Review of a minibinder against a Mortierellaceae C2 domain-containing protein

The target is a C2 domain-containing protein from the fungal family Mortierellaceae, and the sequence used may be just one domain of it.

Target sequence: MAAPMPHKLGILVAIPIKGRRLTNRSGGKQSPYVQLRVSDQQKRTKASLIASVEPEWDQEVRFDVFHGQLNMHVALHDDGKKNELIGEGLLLLNEVIDKGELDVWFPIKYKGVHAGDIYFELTFYAAVSMLKEHS

Starting design, a 70-residue minibinder: MSEEERRERRERRRAAREFLREANRNLERYEREGNEAAIEELRRQVEEHPDRDKEVLREALEEIREEARQ

Computed backbone of the complex, before any changes:
Amino acid sequence: MAAPMPHKLGILVAIPIKGRRLTNRSGGKQSPYVQLRVSDQQKRTKASLIASVEPEWDQEVRFDVFHGQLNMHVALHDDGKKNELIGEGLLLLNEVIDKGELDVWFPIKYKGVHAGDIYFELTFYAAVSMLKEHS
Amino acid sequence: MSEEERRERRERRRAAREFLREANRNLERYEREGNEAAIEELRRQVEEHPDRDKEVLREALEEIREEARQ
């Protein structure tokens, strides 16, 4: 290997629990699902079948997090014929890495306009002792 | 999932994180001292966690151990 792999910081478990106040540009039934990406790891939830603008998922998604990988791209799509983007944003991982957990309503946007919020339960399992480096 | 069930999940995950912090503090010493009994006890304790947490904890514990051997 020409260079060592980046140091693994730990494992992020992200749970998009529910959405609120989602825009619905078509005006019809939409079935939102959450797509998450950390570096080259991209994963998604199943689509919610309950409500077009206040969906529920409560499905955990796991990521290996390496040094320098300090954000998660969040995209919300309608699982309809066109797979339309409802909104997106970039969630910074610094706080959950530092504190180990973070529960947050995360805003998403479409073309710069707020398109709703997603409630996340985030947990970070540190796999490397950060305390040894500070002592 | 009910609010109570989500609260219980958060509590379990805090316990799992605390387990890993303790393992992180001690595992280099256990490896250096050859304290295989302590290492096996850590592995046994992983199996006491719920199934979804076990998988994450197994992976994390082995990575901490690998770092300690280096």

The site lies across the target's strands and neighboring loops. It includes acidic residues (Asp58, Glu60, Glu101, Asp103, Glu121), basic ones (Lys8, Arg62, Lys132) and nonpolar or aromatic ones (Ile11, Val13, Ile15, Tyr125, Ala127, Val128). The binder meets it with helices 1 and 3. Every edit is to the binder, and each variant is made from and compared with the working design, meaning the best so far. All structures and binding effects here are computed, not measured.

V56I adds a methyl group to a helix 3 valine that rests against target Ile11, Arg62 and Tyr125. After this edit, the binder is predicted to bind about as before, so the starting design stays. The isoleucine touches target Ile11 and Tyr125, and probably does much the same job as valine.

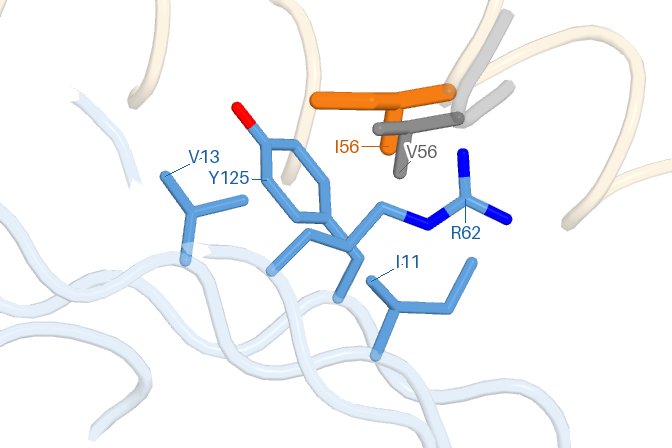
V56I beside target Ile11, Val13, Arg62 and Tyr125, with the old side chain gray, the new one orange and target residues blue. These views use one predicted model apiece and draw its polar contacts as dashes; the description keeps to bonds found in a majority of the models.

R14H/E28L/E63K/I64Q replaces residues that form salt bridges with target Glu101, Lys132 and Lys8, respectively, and an isoleucine lying against target Ala127. With the working design as the baseline, these edits sharply lower predicted affinity. The binder shifts: His14 turns to target Glu121, Leu28 leans on target Lys132, and Lys63 and Gln64 only graze the surface. Binder Arg13 gains salt bridges while Arg9 and Arg10 lose some. Disrupted charge pairing is a plausible cause, though no edit is isolated.

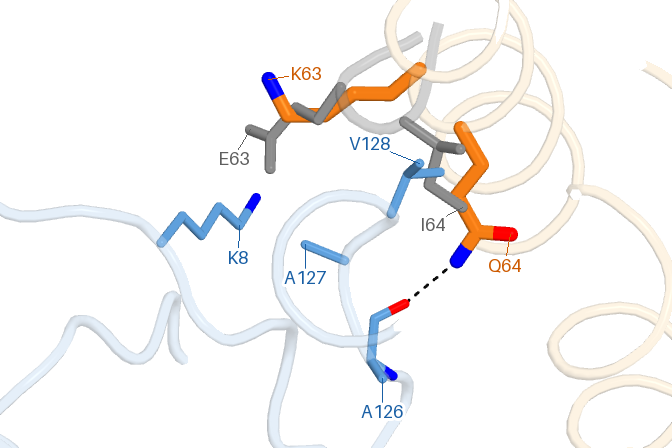
E63K and I64Q with target Lys8, Ala126, Ala127 and Val128.

R17Y changes a helix 1 arginine that hydrogen bonds to the backbone of target Lys99 and Gly100 and lies against Thr123 and Tyr125. The model returns greatly impaired binding, and the binder can no longer be placed reliably. A rigid aromatic ring probably cannot reproduce the way arginine's flexible chain brings hydrogen bond donors to that backbone.

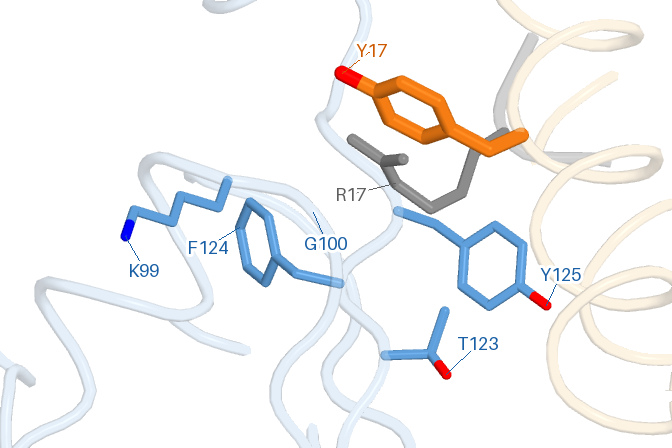
R17Y with target Lys99, Gly100, Thr123 and Tyr125.

R9P/E59V/I64S/E67R alters both contacting helices. Arg9 pairs with target Asp58 and Glu121, Glu59 pairs with target Lys8 and Arg62, Ile64 touches target Ala127, and Glu67 hydrogen bonds to target His7. In the computation, this set weakens binding. The binder moves, leaving Pro9 without a lasting contact, Val59 and Ser64 with marginal ones, and Arg67 against target Val128. Lost salt bridges and proline's tendency to disturb helices could both contribute.

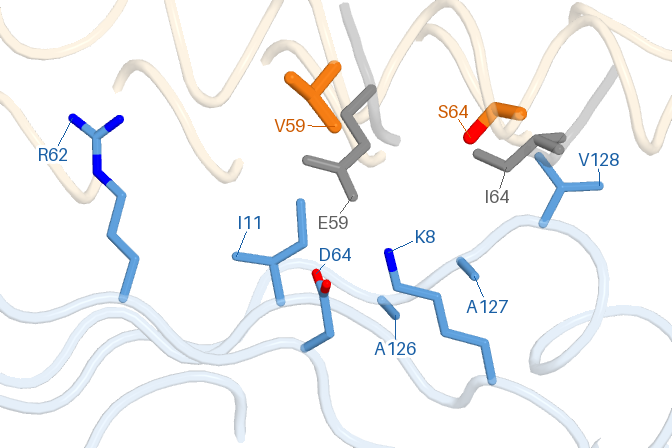
E59V and I64S with target Lys8, Ile11, Arg62, Ala127 and Val128.

R10A/R52K/L57Q/E59Y edits Arg10, paired with target Asp103; Arg52, paired with target Glu60; Leu57, which brushes target Tyr125; and Glu59, paired with target Lys8 and Arg62. After these edits, the binder is expected to bind far more loosely. No dependable arrangement of the complex emerges. Removing charged groups from both helices may be responsible, but the individual effects cannot be separated.

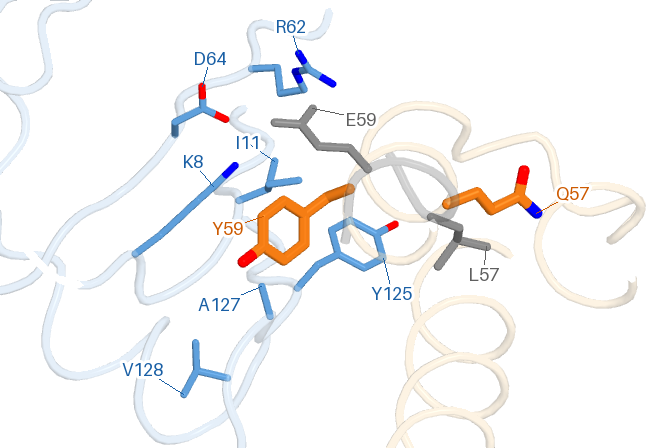
E59Y and L57Q, laid onto the earlier design's pose, with target Lys8, Ile11, Arg62 and Tyr125.

A16Q/V56I/E63N/I64V combines the earlier edit at Val56 with changes to Ala16, which just reaches target Tyr125, Glu63, which pairs with target Lys8, and Ile64, which touches target Ala127. Relative to the working design, the combination raises predicted affinity and is carried forward. Gln16 now hydrogen bonds to target Tyr125. Binder Ile56, Asn63 and Val64 keep their predecessors' packing, although the salt bridge at position 63 is gone. Since V56I alone was about neutral, the new hydrogen bond is an attractive explanation, but the gain belongs to the set.

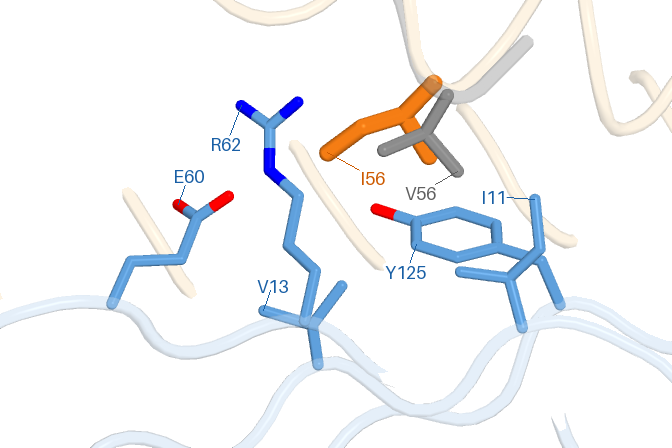
V56I with target Ile11, Val13, Glu60, Arg62 and Tyr125.

R10A/V64A trims two side chains. In the new working design, Arg10 forms salt bridges with target Glu101 and Asp103 and hydrogen bonds to target Thr123 and the Leu122 backbone, while Val64 touches target Ala127. Modelled binding is severely impaired, with no trustworthy placement of the binder. Alanine can make none of arginine's side-chain polar contacts, which makes R10A the likelier cause, though it is not tested alone.

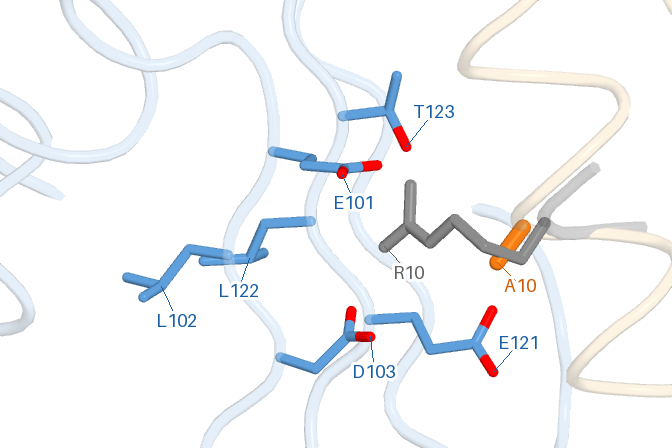
R10A with target Glu101, Asp103, Glu121, Leu122 and Thr123.

R13H/A68I changes an arginine that pairs with target Glu60 and contacts Thr123 and Tyr125, plus an alanine with no persistent target contact. The pair is predicted to weaken binding greatly. His13 hydrogen bonds to target Glu60 and Tyr125 but forms no salt bridge, and Ile68 stays out of contact. Binder Arg17 also loses its salt bridge to target Glu101. A shorter, mostly neutral histidine may suit this acidic area poorly, although A68I could share the blame.

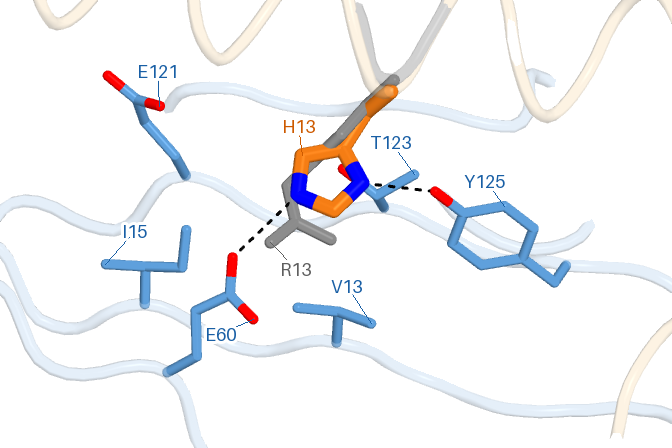
R13H with target Glu60, Glu121, Thr123 and Tyr125.

R14Q/E55A/E59I/E67R replaces Arg14, paired with target Glu101; Glu55, at the fringe of target Arg62; Glu59, paired with target Lys8; and Glu67, in contact with target His7 and Val128. After these edits, predicted binding is much looser. The complex is too uncertain to show new contacts, so the loss of complementary charges is only a possible explanation.

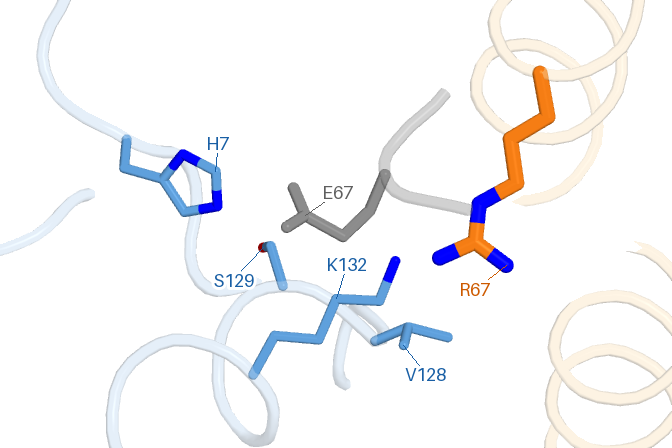
E67R, laid onto the earlier design's pose, with target His7, Val128, Ser129 and Lys132.

R13P/A60K swaps the arginine paired with target Glu60 and an alanine that lightly touches target Ile11 and Tyr125. Against the working design, computed affinity falls steeply, and the binder finds no well-defined position. Proline within helix 1 probably disrupts its backbone hydrogen bonding, while lysine would bring bulk and charge to a largely nonpolar spot. Either could be enough.

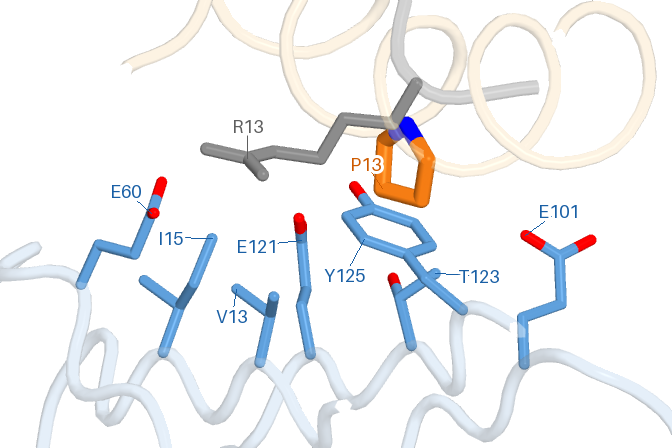
R13P with target Val13, Ile15, Glu60, Thr123 and Tyr125.

I56D puts a carboxylate where isoleucine sits against target Ile11, Arg62 and Tyr125. The model reports heavily impaired binding and cannot settle on a complex. Although target Arg62 offers a positive charge nearby, this position appears to need nonpolar packing, and taking aspartate out of water beside those other residues would be costly.

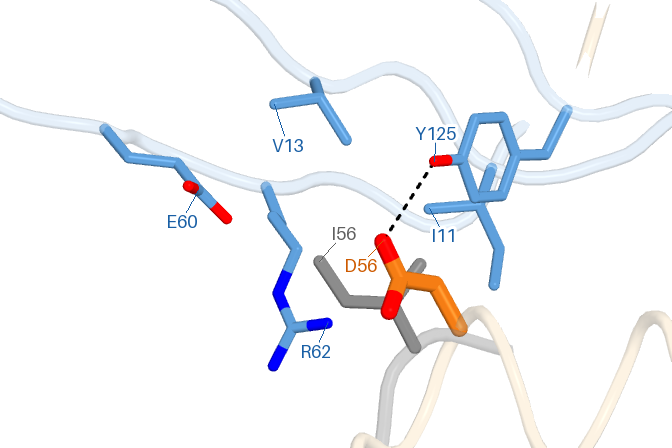
I56D with target Ile11, Val13, Glu60, Arg62 and Tyr125.

E55R reverses the charge of a helix 3 glutamate that only skims target Arg62. The edit is computed to weaken binding by a wide margin. Arg55 now places its positive charge near target Arg62, while binder Ile56 loses contact with target Ile11 and binder Leu57 with target Tyr125. Repulsion probably loosens the adjacent packing, which suggests that charge can matter even where direct contact is slight.

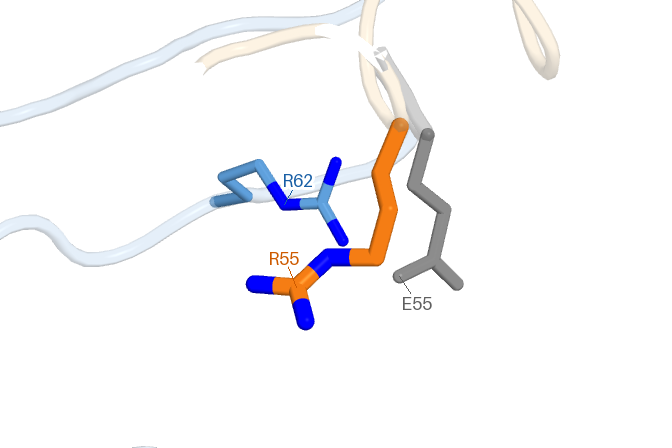
E55R with target Arg62.

E67A shortens a glutamate near the end of helix 3 that hydrogen bonds to target His7 and lies against Val128. After this edit, the binder is predicted to bind tighter, and the variant becomes the working design. Ala67 only grazes target Ala127 and Val128, but binder Asn24 gains a hydrogen bond to the backbone of target Ser129. A small, helix-favoring residue may let this target loop settle better against the binder.

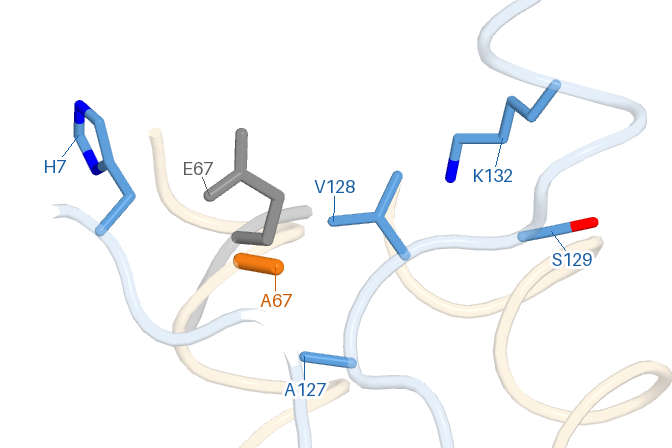
E67A with target His7, Ala127, Val128 and Ser129.

R17H/I56M changes Arg17, which now pairs with target Glu101 as well as bonding to the Gly100 backbone, and Ile56, nestled among target Ile11, Val13, Arg62 and Tyr125. Compared with the working design, the variant has far lower predicted affinity. No reliable complex results. Histidine probably lacks the reach and charge needed at position 17, in line with R17Y, and methionine's own effect remains unknown.

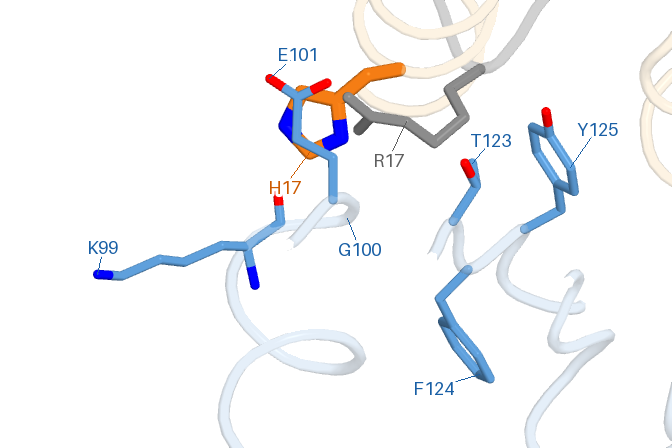
R17H with target Gly100, Glu101, Thr123 and Tyr125.

R13E/Q16H reverses the charge facing target Glu60 and replaces the glutamine that hydrogen bonds to target Tyr125. The model gives strongly impaired binding and leaves the binder's position unresolved. Glutamate at position 13 would turn an attraction into a repulsion, a reasonable explanation that leaves the part played by Q16H open.

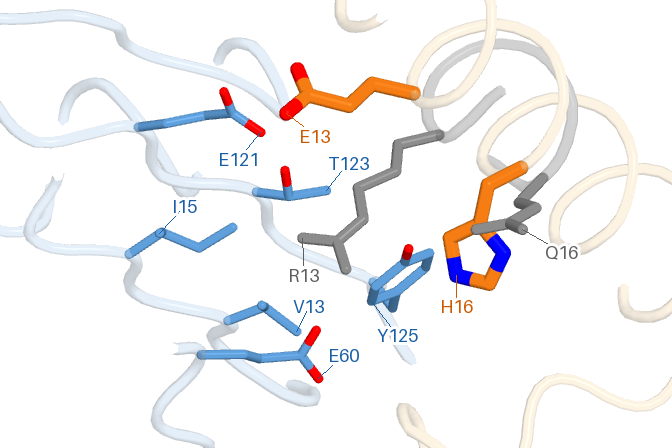
R13E and Q16H, laid onto the earlier design's pose, with target Glu60, Glu121, Thr123 and Tyr125.

A68I, this time alone, enlarges a helix 3 alanine that makes no consistent contact with the target. It is predicted to weaken binding. Ile68 makes no such contact either, yet distant binder Arg10 loses its packing against target Glu101 and its hydrogen bonds to target Leu122 and Thr123. The contacts at position 68 do not explain this result.

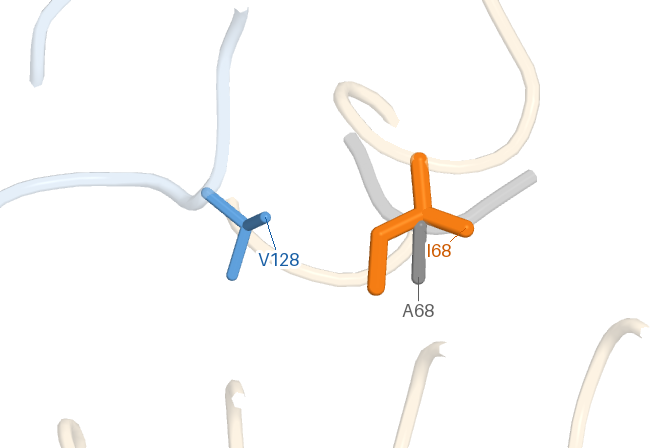
A68I with target Val128.

M1S/R9H/R17M/A60V edits Met1, which touches target Asp58; Arg9, paired with target Asp58 and Glu121; Arg17, held at target Gly100 and Glu101; and Ala60, close to target Ile11 and Tyr125. After these edits, the binder is expected to bind much more loosely. It sits differently, with Ser1 and His9 disengaged, Met17 against target Glu121 and Val60 against target Tyr125. Binder Arg10 also loses its salt bridge to target Asp103. The two replaced arginines probably help hold helix 1 in register.

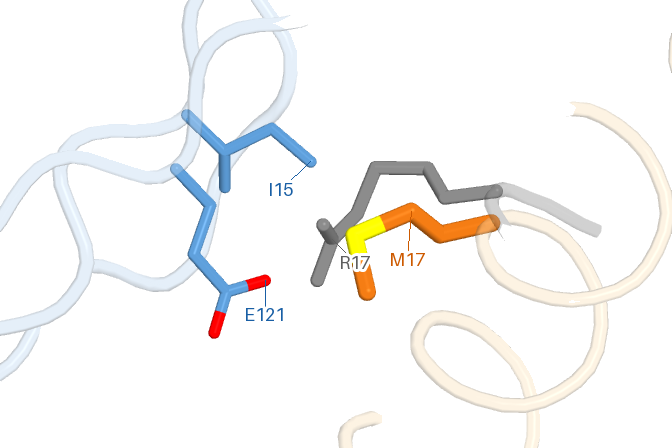
R17M, with the old binder laid onto the new pose, beside target Ile15 and Glu121.

R13E/Q16K/L20V/Q70M changes the partner of target Glu60, two residues that contact target Tyr125, and the terminal glutamine, which brushes target His7. Taking the working design as the baseline, modelled affinity drops a long way. Glu13 hydrogen bonds to target Thr123 but sits near the like charges of target Glu60 and Glu121. Lys16 touches target Tyr125 without a hydrogen bond, Val20 scarcely reaches that ring, and Met70 rests on target His7. Repulsion and thinner packing may both contribute.

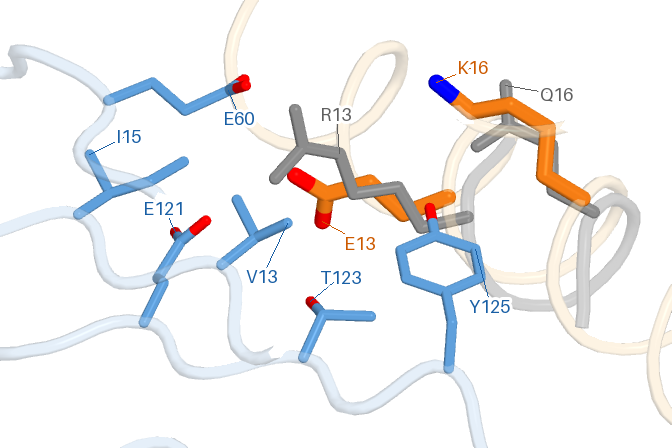
R13E and Q16K with target Glu60, Glu121, Thr123 and Tyr125.

N24R/R52E replaces Asn24, which hydrogen bonds to target Lys132 and the backbone of Ala127 and Ser129, and Arg52, whose backbone now hydrogen bonds to target Arg62. The model shows improved binding, and both edits are kept. Arg24 hydrogen bonds to the backbone of target Ala126 and lies along Val128 and Ser129, while Glu52 has no stable target contact. Arginine may fit the loop better, or added negative charge may suit the area near target Arg62. Neither edit is isolated, and the contacts do not clearly explain the gain.

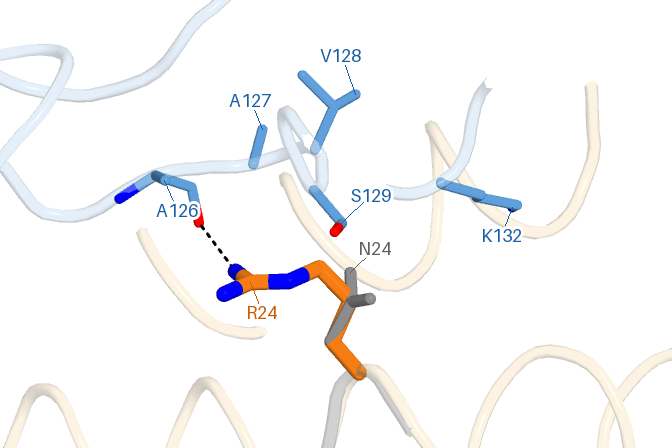
N24R with target Ala126, Ala127, Val128, Ser129 and Lys132.

That variant is the best design overall. It carries A16Q/N24R/R52E/V56I/E63N/I64V/E67A, has a confidently modelled interface, and is predicted to bind far better than the starting design.

Final sequence: MSEEERRERRERRRAQREFLREARRNLERYEREGNEAAIEELRRQVEEHPDEDKEILREALENVREAARQ

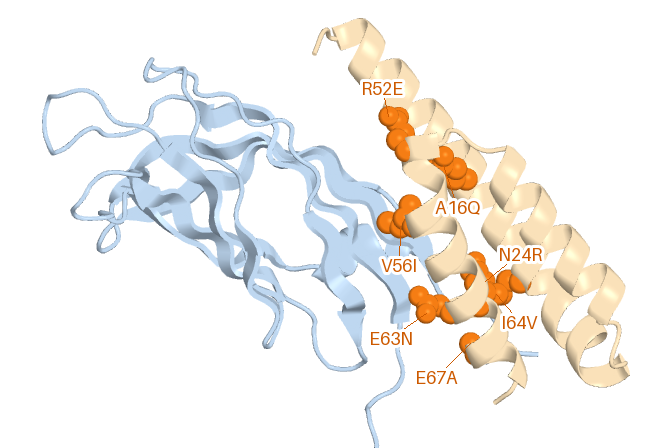
The whole final complex, with the target pale blue, the binder pale orange and side chains that differ from the start as orange spheres.

The predictions favor a row of arginines on helix 1 facing the target's acidic residues. Binder Arg9 pairs with target Asp58 and Glu121, Arg10 with target Glu101 and Asp103, Arg13 with target Glu60, and Arg14 and Arg17 with target Glu101. Every variant that replaces one of them has weaker predicted binding, although only Arg17 is tested alone. Reach and hydrogen bonding probably matter alongside charge, since binder Arg10 and Arg17 also engage the target's backbone.

Around target Ile11 and Tyr125, the predictions favor valine or isoleucine at binder position 56, with Leu20 and Leu57 against the tyrosine and Gln16 hydrogen bonding to it. Near target Arg62 they favor keeping binder Glu55 and Glu59 acidic. Along the target's loop from Ala127 to Lys132, the best design uses Arg24, Glu28, a compact Val64 and a small Ala67, while its Asn63 meets target Lys8. Of the retained edits, only E67A shows a predicted benefit on its own.

Single edits argue against tyrosine at binder position 17, arginine at 55, aspartate at 56 and isoleucine at 68. Combined edits argue, less directly, against prolines in helix 1 and an acidic residue at 13. Overall, the predictions favor a binder that matches the target's charges patch by patch and covers Ile11 and Tyr125 with nonpolar side chains.